The starting design was a 71-residue minibinder that sat with its third helix against a helical patch of shikimate kinase from Bacillaceae. All structures and outcomes here were computed, so a change in binding means a predicted change, never a measured one.

Target sequence: MGKDSDKKSVVLIGFMGAGKTTAGELAAKKLNRSFIDIDQEIEKKFGMTATEIFKKHGEKAFRTYEKNIIELKTSGKGQVISLGGGAFINEETRKTCLANTVVIFLDISWEAWKNRFEQLVETRPVLQGRDLNEIKELYSERKLLYNNHHFHILTDNLSPEEVAEKIVDIYSNSTSD

Starting design: SSEEEREKFKKELEKLKKEMEEKLKKGLPPPEVVEEFNALGKRKDLTPEQRHIYLEVKMEVIGIFIEAENQ

Structure prediction before any mutation:
């Protein structure tokens, strides 16, 4: 169990494919803290993938549940929480996270992202049915939302372990507030 | 707040959740029950523990409504 359970939770934001879950899990392990992936929590609740939830219940239902589970999970302390790439569309989510947690933007350049493209499309419902130009527009739109952060890590040429070490450094240097 | 107050609050929330679920199974709109549930969440005197409990039950309620929309 972690000794610093009174520290603010860390929230990881960024475009799908930026490595939030992988680096977040590693960082949480290094800190001896719980890791929460919001998309995985939603999938666990509904018993189906995010793609299936979008298809069966619609994006609006997913976003409604997403907003509320983020509020629930960020009301605690001492956790590492990864948000889905579209979570910051909701203004209340942005305000809540900035007020109550340490928000770290895991950034990836468009060129680095393209190199991961084929593996990403099958697991991200918002990417399915879009060509590369449409995805670049989505990337650009989402990047504006990610300007709402406390700390920034560019991940382009970093391993997941290197990203996790940077997350740990930010967490360890933050005050218990 | 005391353990007794938290349990009483939780029981009240669960009662409203069950009532909403029962009405939805019968195809009835539950607006008064929904309003009562929402009002409990807006109380300014909630402790952090009570607010956490409210949010947990609220997630269950949201799930119930989402499932009902697809039946």
């Amino acid at each position: 169990m972690g000794k610093d359970s009174d520290k603010k939770s860390v929230v990881l934001i960024g475009f799908m494919g930026a490595g939030k879950t992988t680096a977040g899990e590693l960082a949480a392990k290094k800190l001896n803290r719980s890791f929460i992936d919001i998309d995985q929590e939603i999938e666990k609740k509904f018993g189906m993938t995010a793609t299936e939830i979008f298809k069966k219940h619609g994006e609006k239902a997913f976003r409604t549940y997403e907003k509320n589970i983020i509020e629930l999970k960020t009301s605690g302390k001492g956790q590492v929480i990864s948000l889905g790439g579209g979570a910051f569309i909701n203004e209340e989510t942005r305000k809540t996270c900035l007020a109550n947690t340490v928000v770290i933007f895991l950034d990836i350049s468009w060129e680095a992202w393209k190199n991961r493209f084929e593996q990403l499309v099958e697991t991200r419902p918002v990417l399915q049915g879009r060509d590369l130009n449409e995805i670049k527009e989505l990337y650009s739109e989402r990047k504006l939302l990610y300007n709402n952060h406390h700390f920034h890590i560019l991940t382009d040429n970093l391993s997941p372990e290197e990203v996790a070490e940077k997350i740990v450094d930010i967490y360890s240097n933050s005050t218990s507030d | 707040s005391s353990e007794e107050e938290r349990e009483k609050f939780k029981k009240e929330l669960e009662k409203l959740k069950k009532e909403m679920e029962e009405k939805l199974k019968k195809g009835l709109p539950p607006p008064e029950v929904v309003e009562e549930f929402n009002a409990l969440g807006k109380r300014k005197d909630l402790t952090p523990e009570q607010r956490h409990i409210y949010l947990e039950v609220k997630m269950e309620v949201i799930g119930i409504f989402i499932e009902a929309e697809n039946q």

At one end of the interface, binder H52, L55 and E56 gathered around target L72, with L55 also against E71. In the middle, binder K58 hydrogen-bonded to target N68, M59 lay on Y65, N68 and I69, and I62 touched Y65 and N68. At the other end, binder I66 nestled among target F46, H57, A61 and Y65, and N70 hydrogen-bonded to H57. Each step was made on the best design so far and compared with it.

The first step, H52→S, lowered predicted affinity. The histidine had rested against target L72, and the variant could not be placed on the target with confidence. Serine may simply be too small to cover that leucine.

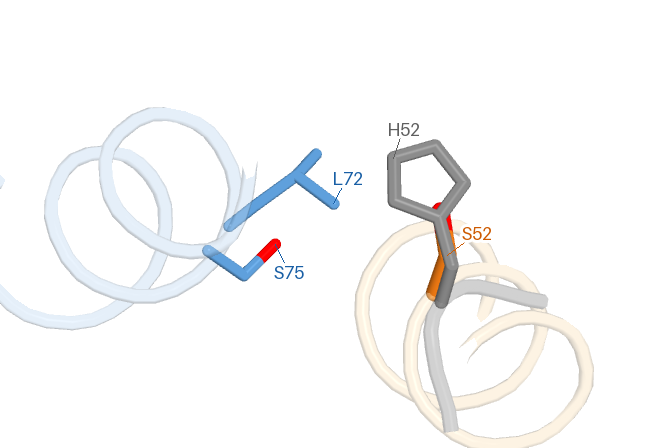
H52→S near target L72 and S75, with the old side chain in gray, the new one in orange and target residues in blue. Each close-up shows one of several predicted models, with close polar atoms joined by dashes; some don't hold up in repeat predictions, and the text doesn't count them.

E56→I + G63→R came out behind in the prediction. Binder E56 had touched target L72, while G63 had only grazed Y65. The variant had no reliable pose. An arginine near target K45 could be repelled by the like charge, but the two mutations were not tested separately.

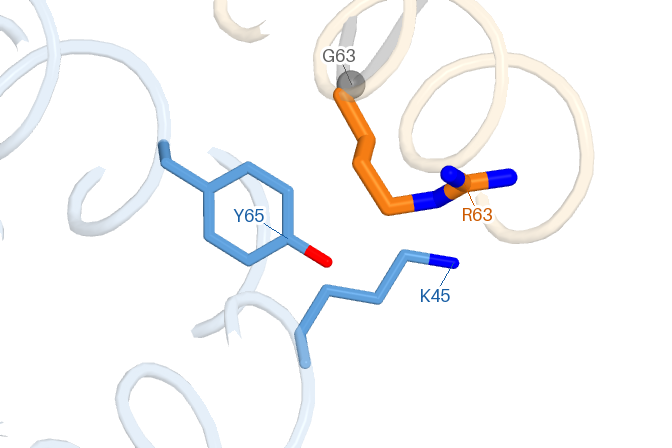
G63→R near target K45 and Y65, with the variant overlaid on the earlier design's pose.

With E60→N, predicted binding was about the same. The glutamate had made no lasting contact, and the asparagine only brushed target K45, suggesting that this position mattered little. The mutation was not kept.

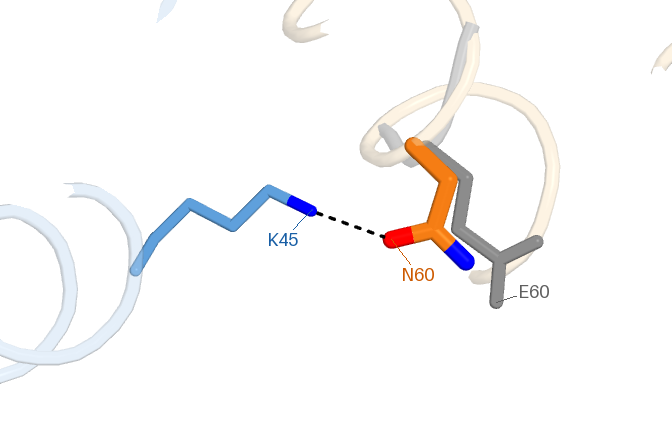
E60→N beside target K45.

E60→L + I66→V was less likely to bind, by the model, and its placement was uncertain. Binder E60 had been largely free of the target, whereas I66 had fitted among F46, H57, A61 and Y65. Shortening it to valine plausibly left that hollow underfilled, though the new leucine may share the blame.

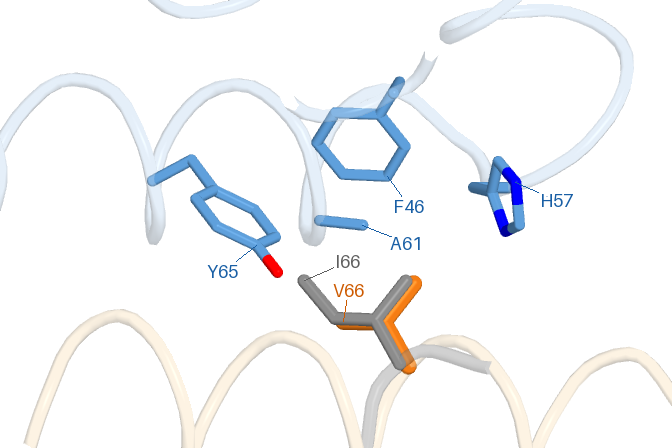
I66→V among target F46, H57, A61 and Y65.

Predicted binding was weaker for L55→F + E56→W. Both original residues had leaned on target L72, with L55 also reaching E71, and the model found no convincing pose for their replacements. Two neighbouring aromatic side chains may have been too bulky there.

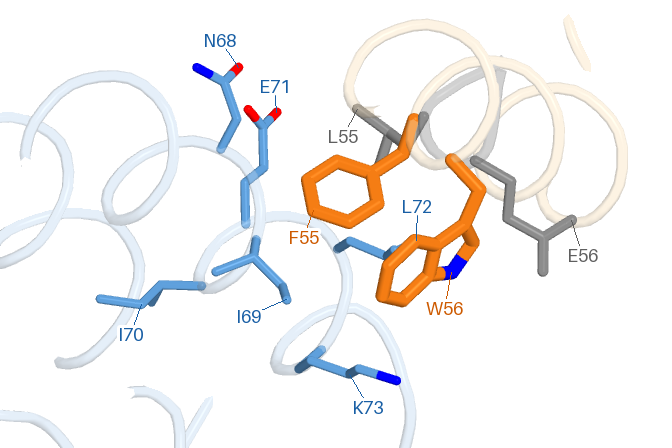
L55→F + E56→W near target N68, I69, I70, E71, L72 and K73, with the variant overlaid on the earlier design's pose.

K58→P came out behind in the prediction. It removed the lysine that hydrogen-bonded to target N68 and left the pose in doubt. Proline also lacks the backbone NH that a helix relies on, so distortion of the binding helix is a likely explanation.

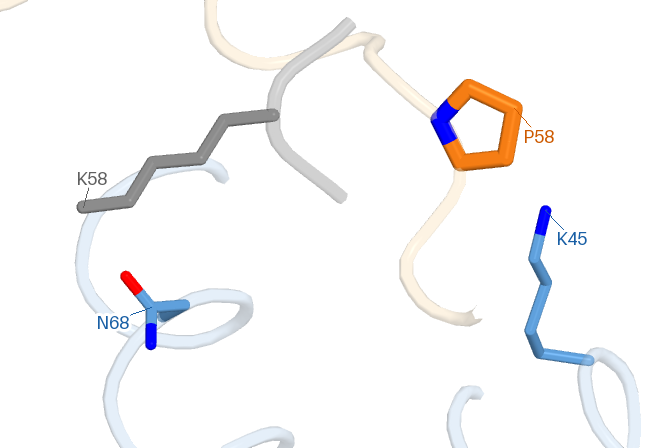
K58→P near target K45 and N68, with the variant overlaid on the earlier design's pose.

For R6→A, predicted affinity was higher. This position lay in the binder's first helix, and neither residue had a lasting contact with the target, so the interface does not explain the gain. The variant became the best design so far, and A6 was carried forward.

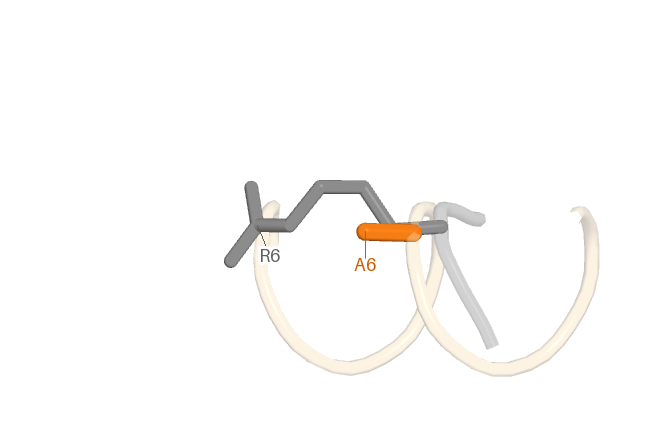
R6→A, with no target residue close enough to draw.

L55→H made predicted binding much weaker. The leucine had lain against target E71 and L72, and with histidine there was no dependable pose. A flat, polar ring probably matched the nonpolar surface of L72 poorly. Together with the earlier phenylalanine variant, this pointed to a preference for leucine over a ring.

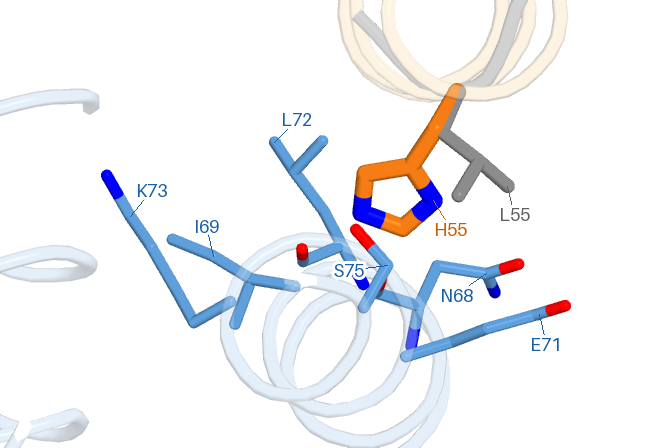
L55→H near target N68, I69, E71, L72, K73 and S75, with the variant overlaid on the earlier design's pose.

M59→L came out far ahead in the prediction. The leucine met the same target residues as the methionine had, Y65, N68 and I69, so new partners did not account for the gain. Leucine is similar in size but branched and less flexible, and it may have fitted this mostly nonpolar spot more snugly. L59 joined A6 in the best design so far.

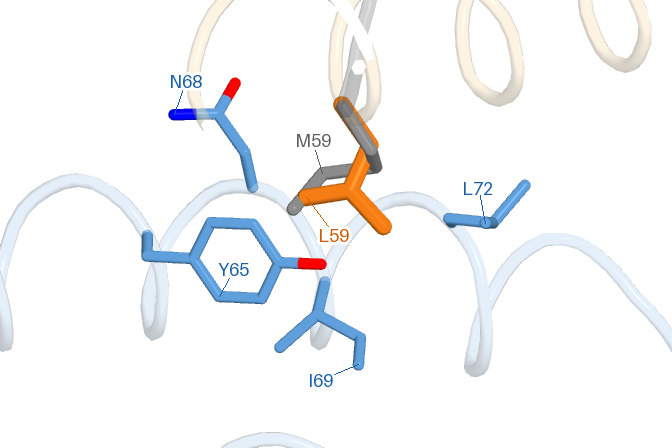
M59→L with target Y65, N68, I69 and L72.

Predicted affinity was much lower after E56→L + L59→E. Binder E56 had touched target L72 and L59 had covered Y65, N68 and I69, but the variant could not be positioned reliably. Burying a carboxylate against tyrosine and isoleucine would be costly, which makes E59 the likelier cause, although neither mutation was isolated.

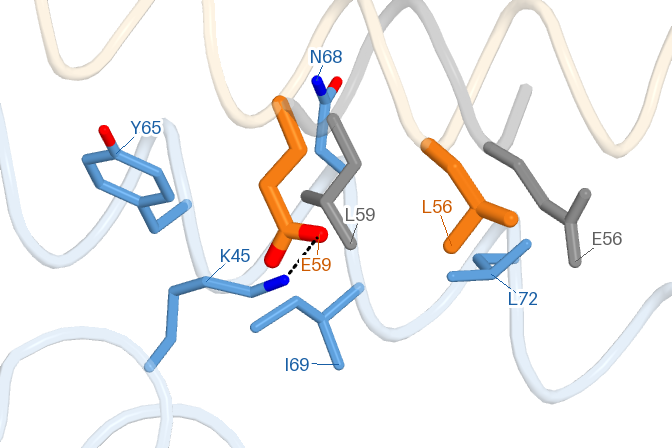
E56→L + L59→E near target K45, Y65, N68, I69 and L72.

L59→V + E67→G was less likely to bind, by the model. Valine still touched target Y65 and N68 but traded I69 for L72. Binder E67 had rested on target F46, whereas glycine only skimmed H57. The shorter side chain at 59 may have filled its site less well, and glycine may have loosened the helix.

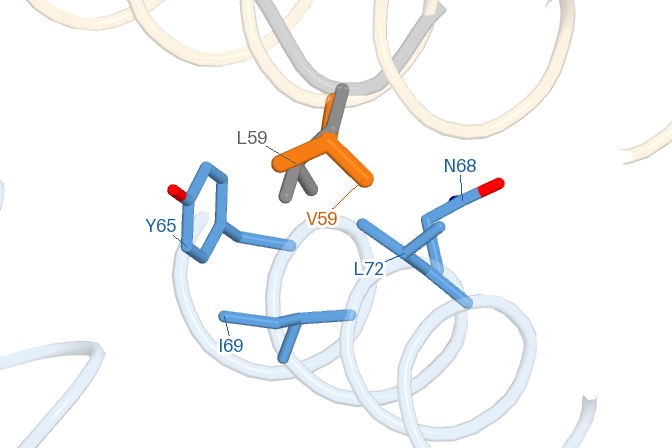
L59→V with target Y65, N68, I69 and L72.

L59→W + N70→L fell far behind in the prediction. Tryptophan kept leucine's partners, spread onto target K45 and L72, and made a backbone hydrogen bond with K45. Further along, however, L70 lost the asparagine's contacts with target K56 and H57, including the hydrogen bond to H57. Binder I66 also came away from A61, and E67 from F46. The large ring may have pried that end of the helix off the target, or the lost hydrogen bond may have released it.

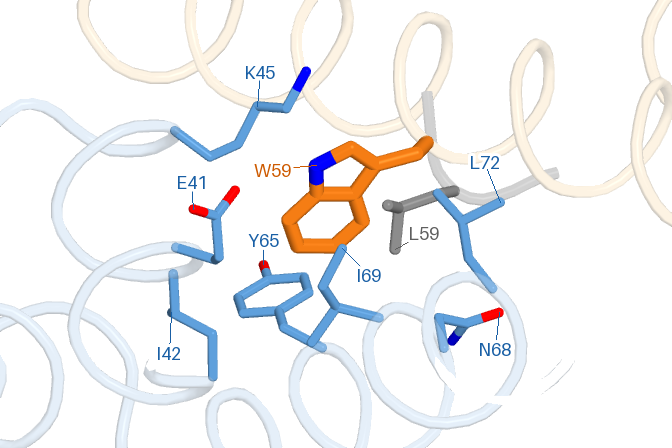
L59→W near target E41, I42, K45, Y65, N68, I69 and L72.

With I62→V + G63→F, predicted binding was stronger. Binder G63 had been in only faint contact with target K45 and Y65, and phenylalanine settled against both, as well as F46. V62 stayed on Y65 but no longer reached N68, and binder E67 left F46. The ring plausibly filled an empty space beside the target's aromatics, though the gain belongs to the pair of mutations. Both were carried into the best design so far.

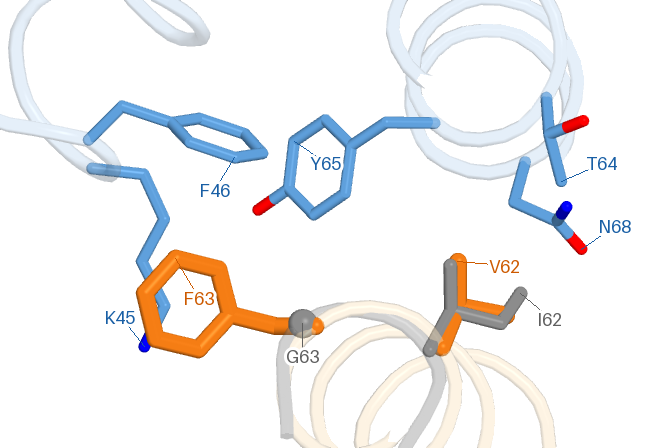
I62→V + G63→F with target K45, F46, T64, Y65 and N68.

F63→Y left predicted affinity essentially unchanged. Tyrosine lay against the same target K45, F46 and Y65, and binder E67 gained a hydrogen bond to H57 without evident benefit. The site seemed to accept either ring, and F63 was retained.

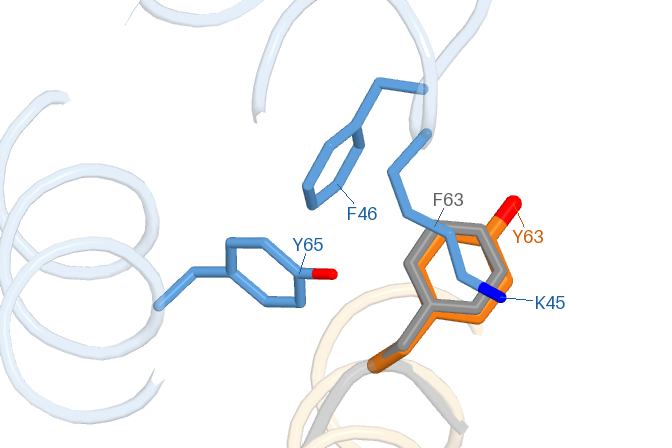
F63→Y against target K45, F46 and Y65.

N70→S came out about level in the prediction. Serine kept the hydrogen bond to target H57 while giving up the asparagine's broader contact with it, suggesting that a small polar side chain was enough here. N70 stayed.

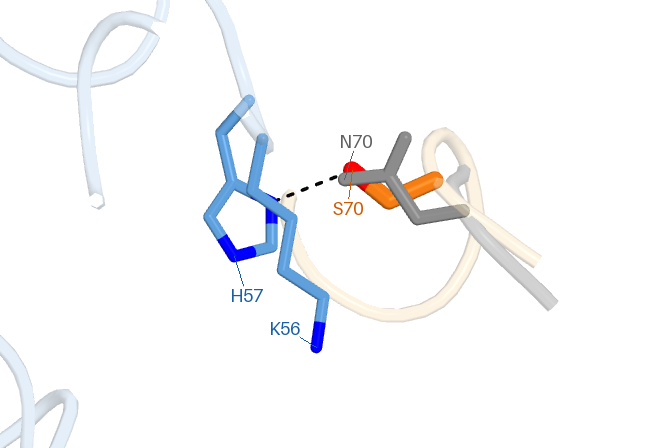
N70→S near target K56 and H57.

The best design overall carried R6→A + M59→L + I62→V + G63→F. It came out far ahead of the start in the prediction, with a confidently modelled interface in which binder H52 hydrogen-bonded to target S75.

Final design: SSEEEAEKFKKELEKLKKEMEEKLKKGLPPPEVVEEFNALGKRKDLTPEQRHIYLEVKLEVVFIFIEAENQ

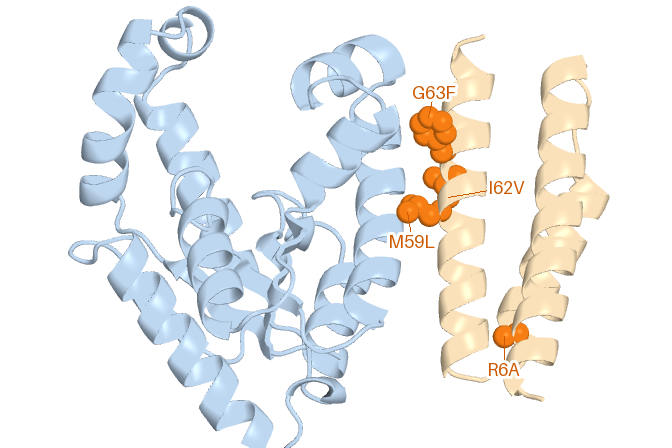
The final complex, with the target in pale blue, the binder in pale orange and side chains that differ from the start as orange spheres.

For this target, the predictions favored an unbroken helix with a nonpolar face fitted to the strip from target F46 through Y65 and I69 to L72. The clearest preference was leucine at binder position 59, over Y65, N68 and I69. Leucine at 55 covered L72, isoleucine at 66 sat among F46, H57, A61 and Y65, and phenylalanine or tyrosine at 63, accompanied by valine at 62, lay against K45, F46 and Y65. At the ends, the model favored histidine over serine at 52 and accepted either asparagine or serine at 70 as a hydrogen-bond partner for H57.

The predictions argued against histidine at 55 and proline at 58. With less certainty, because these came only in paired mutations, they also disfavored a charged, smaller or much larger residue at 59, phenylalanine at 55, a hydrophobic replacement for E56, arginine at 63, valine at 66, glycine at 67 and leucine at 70.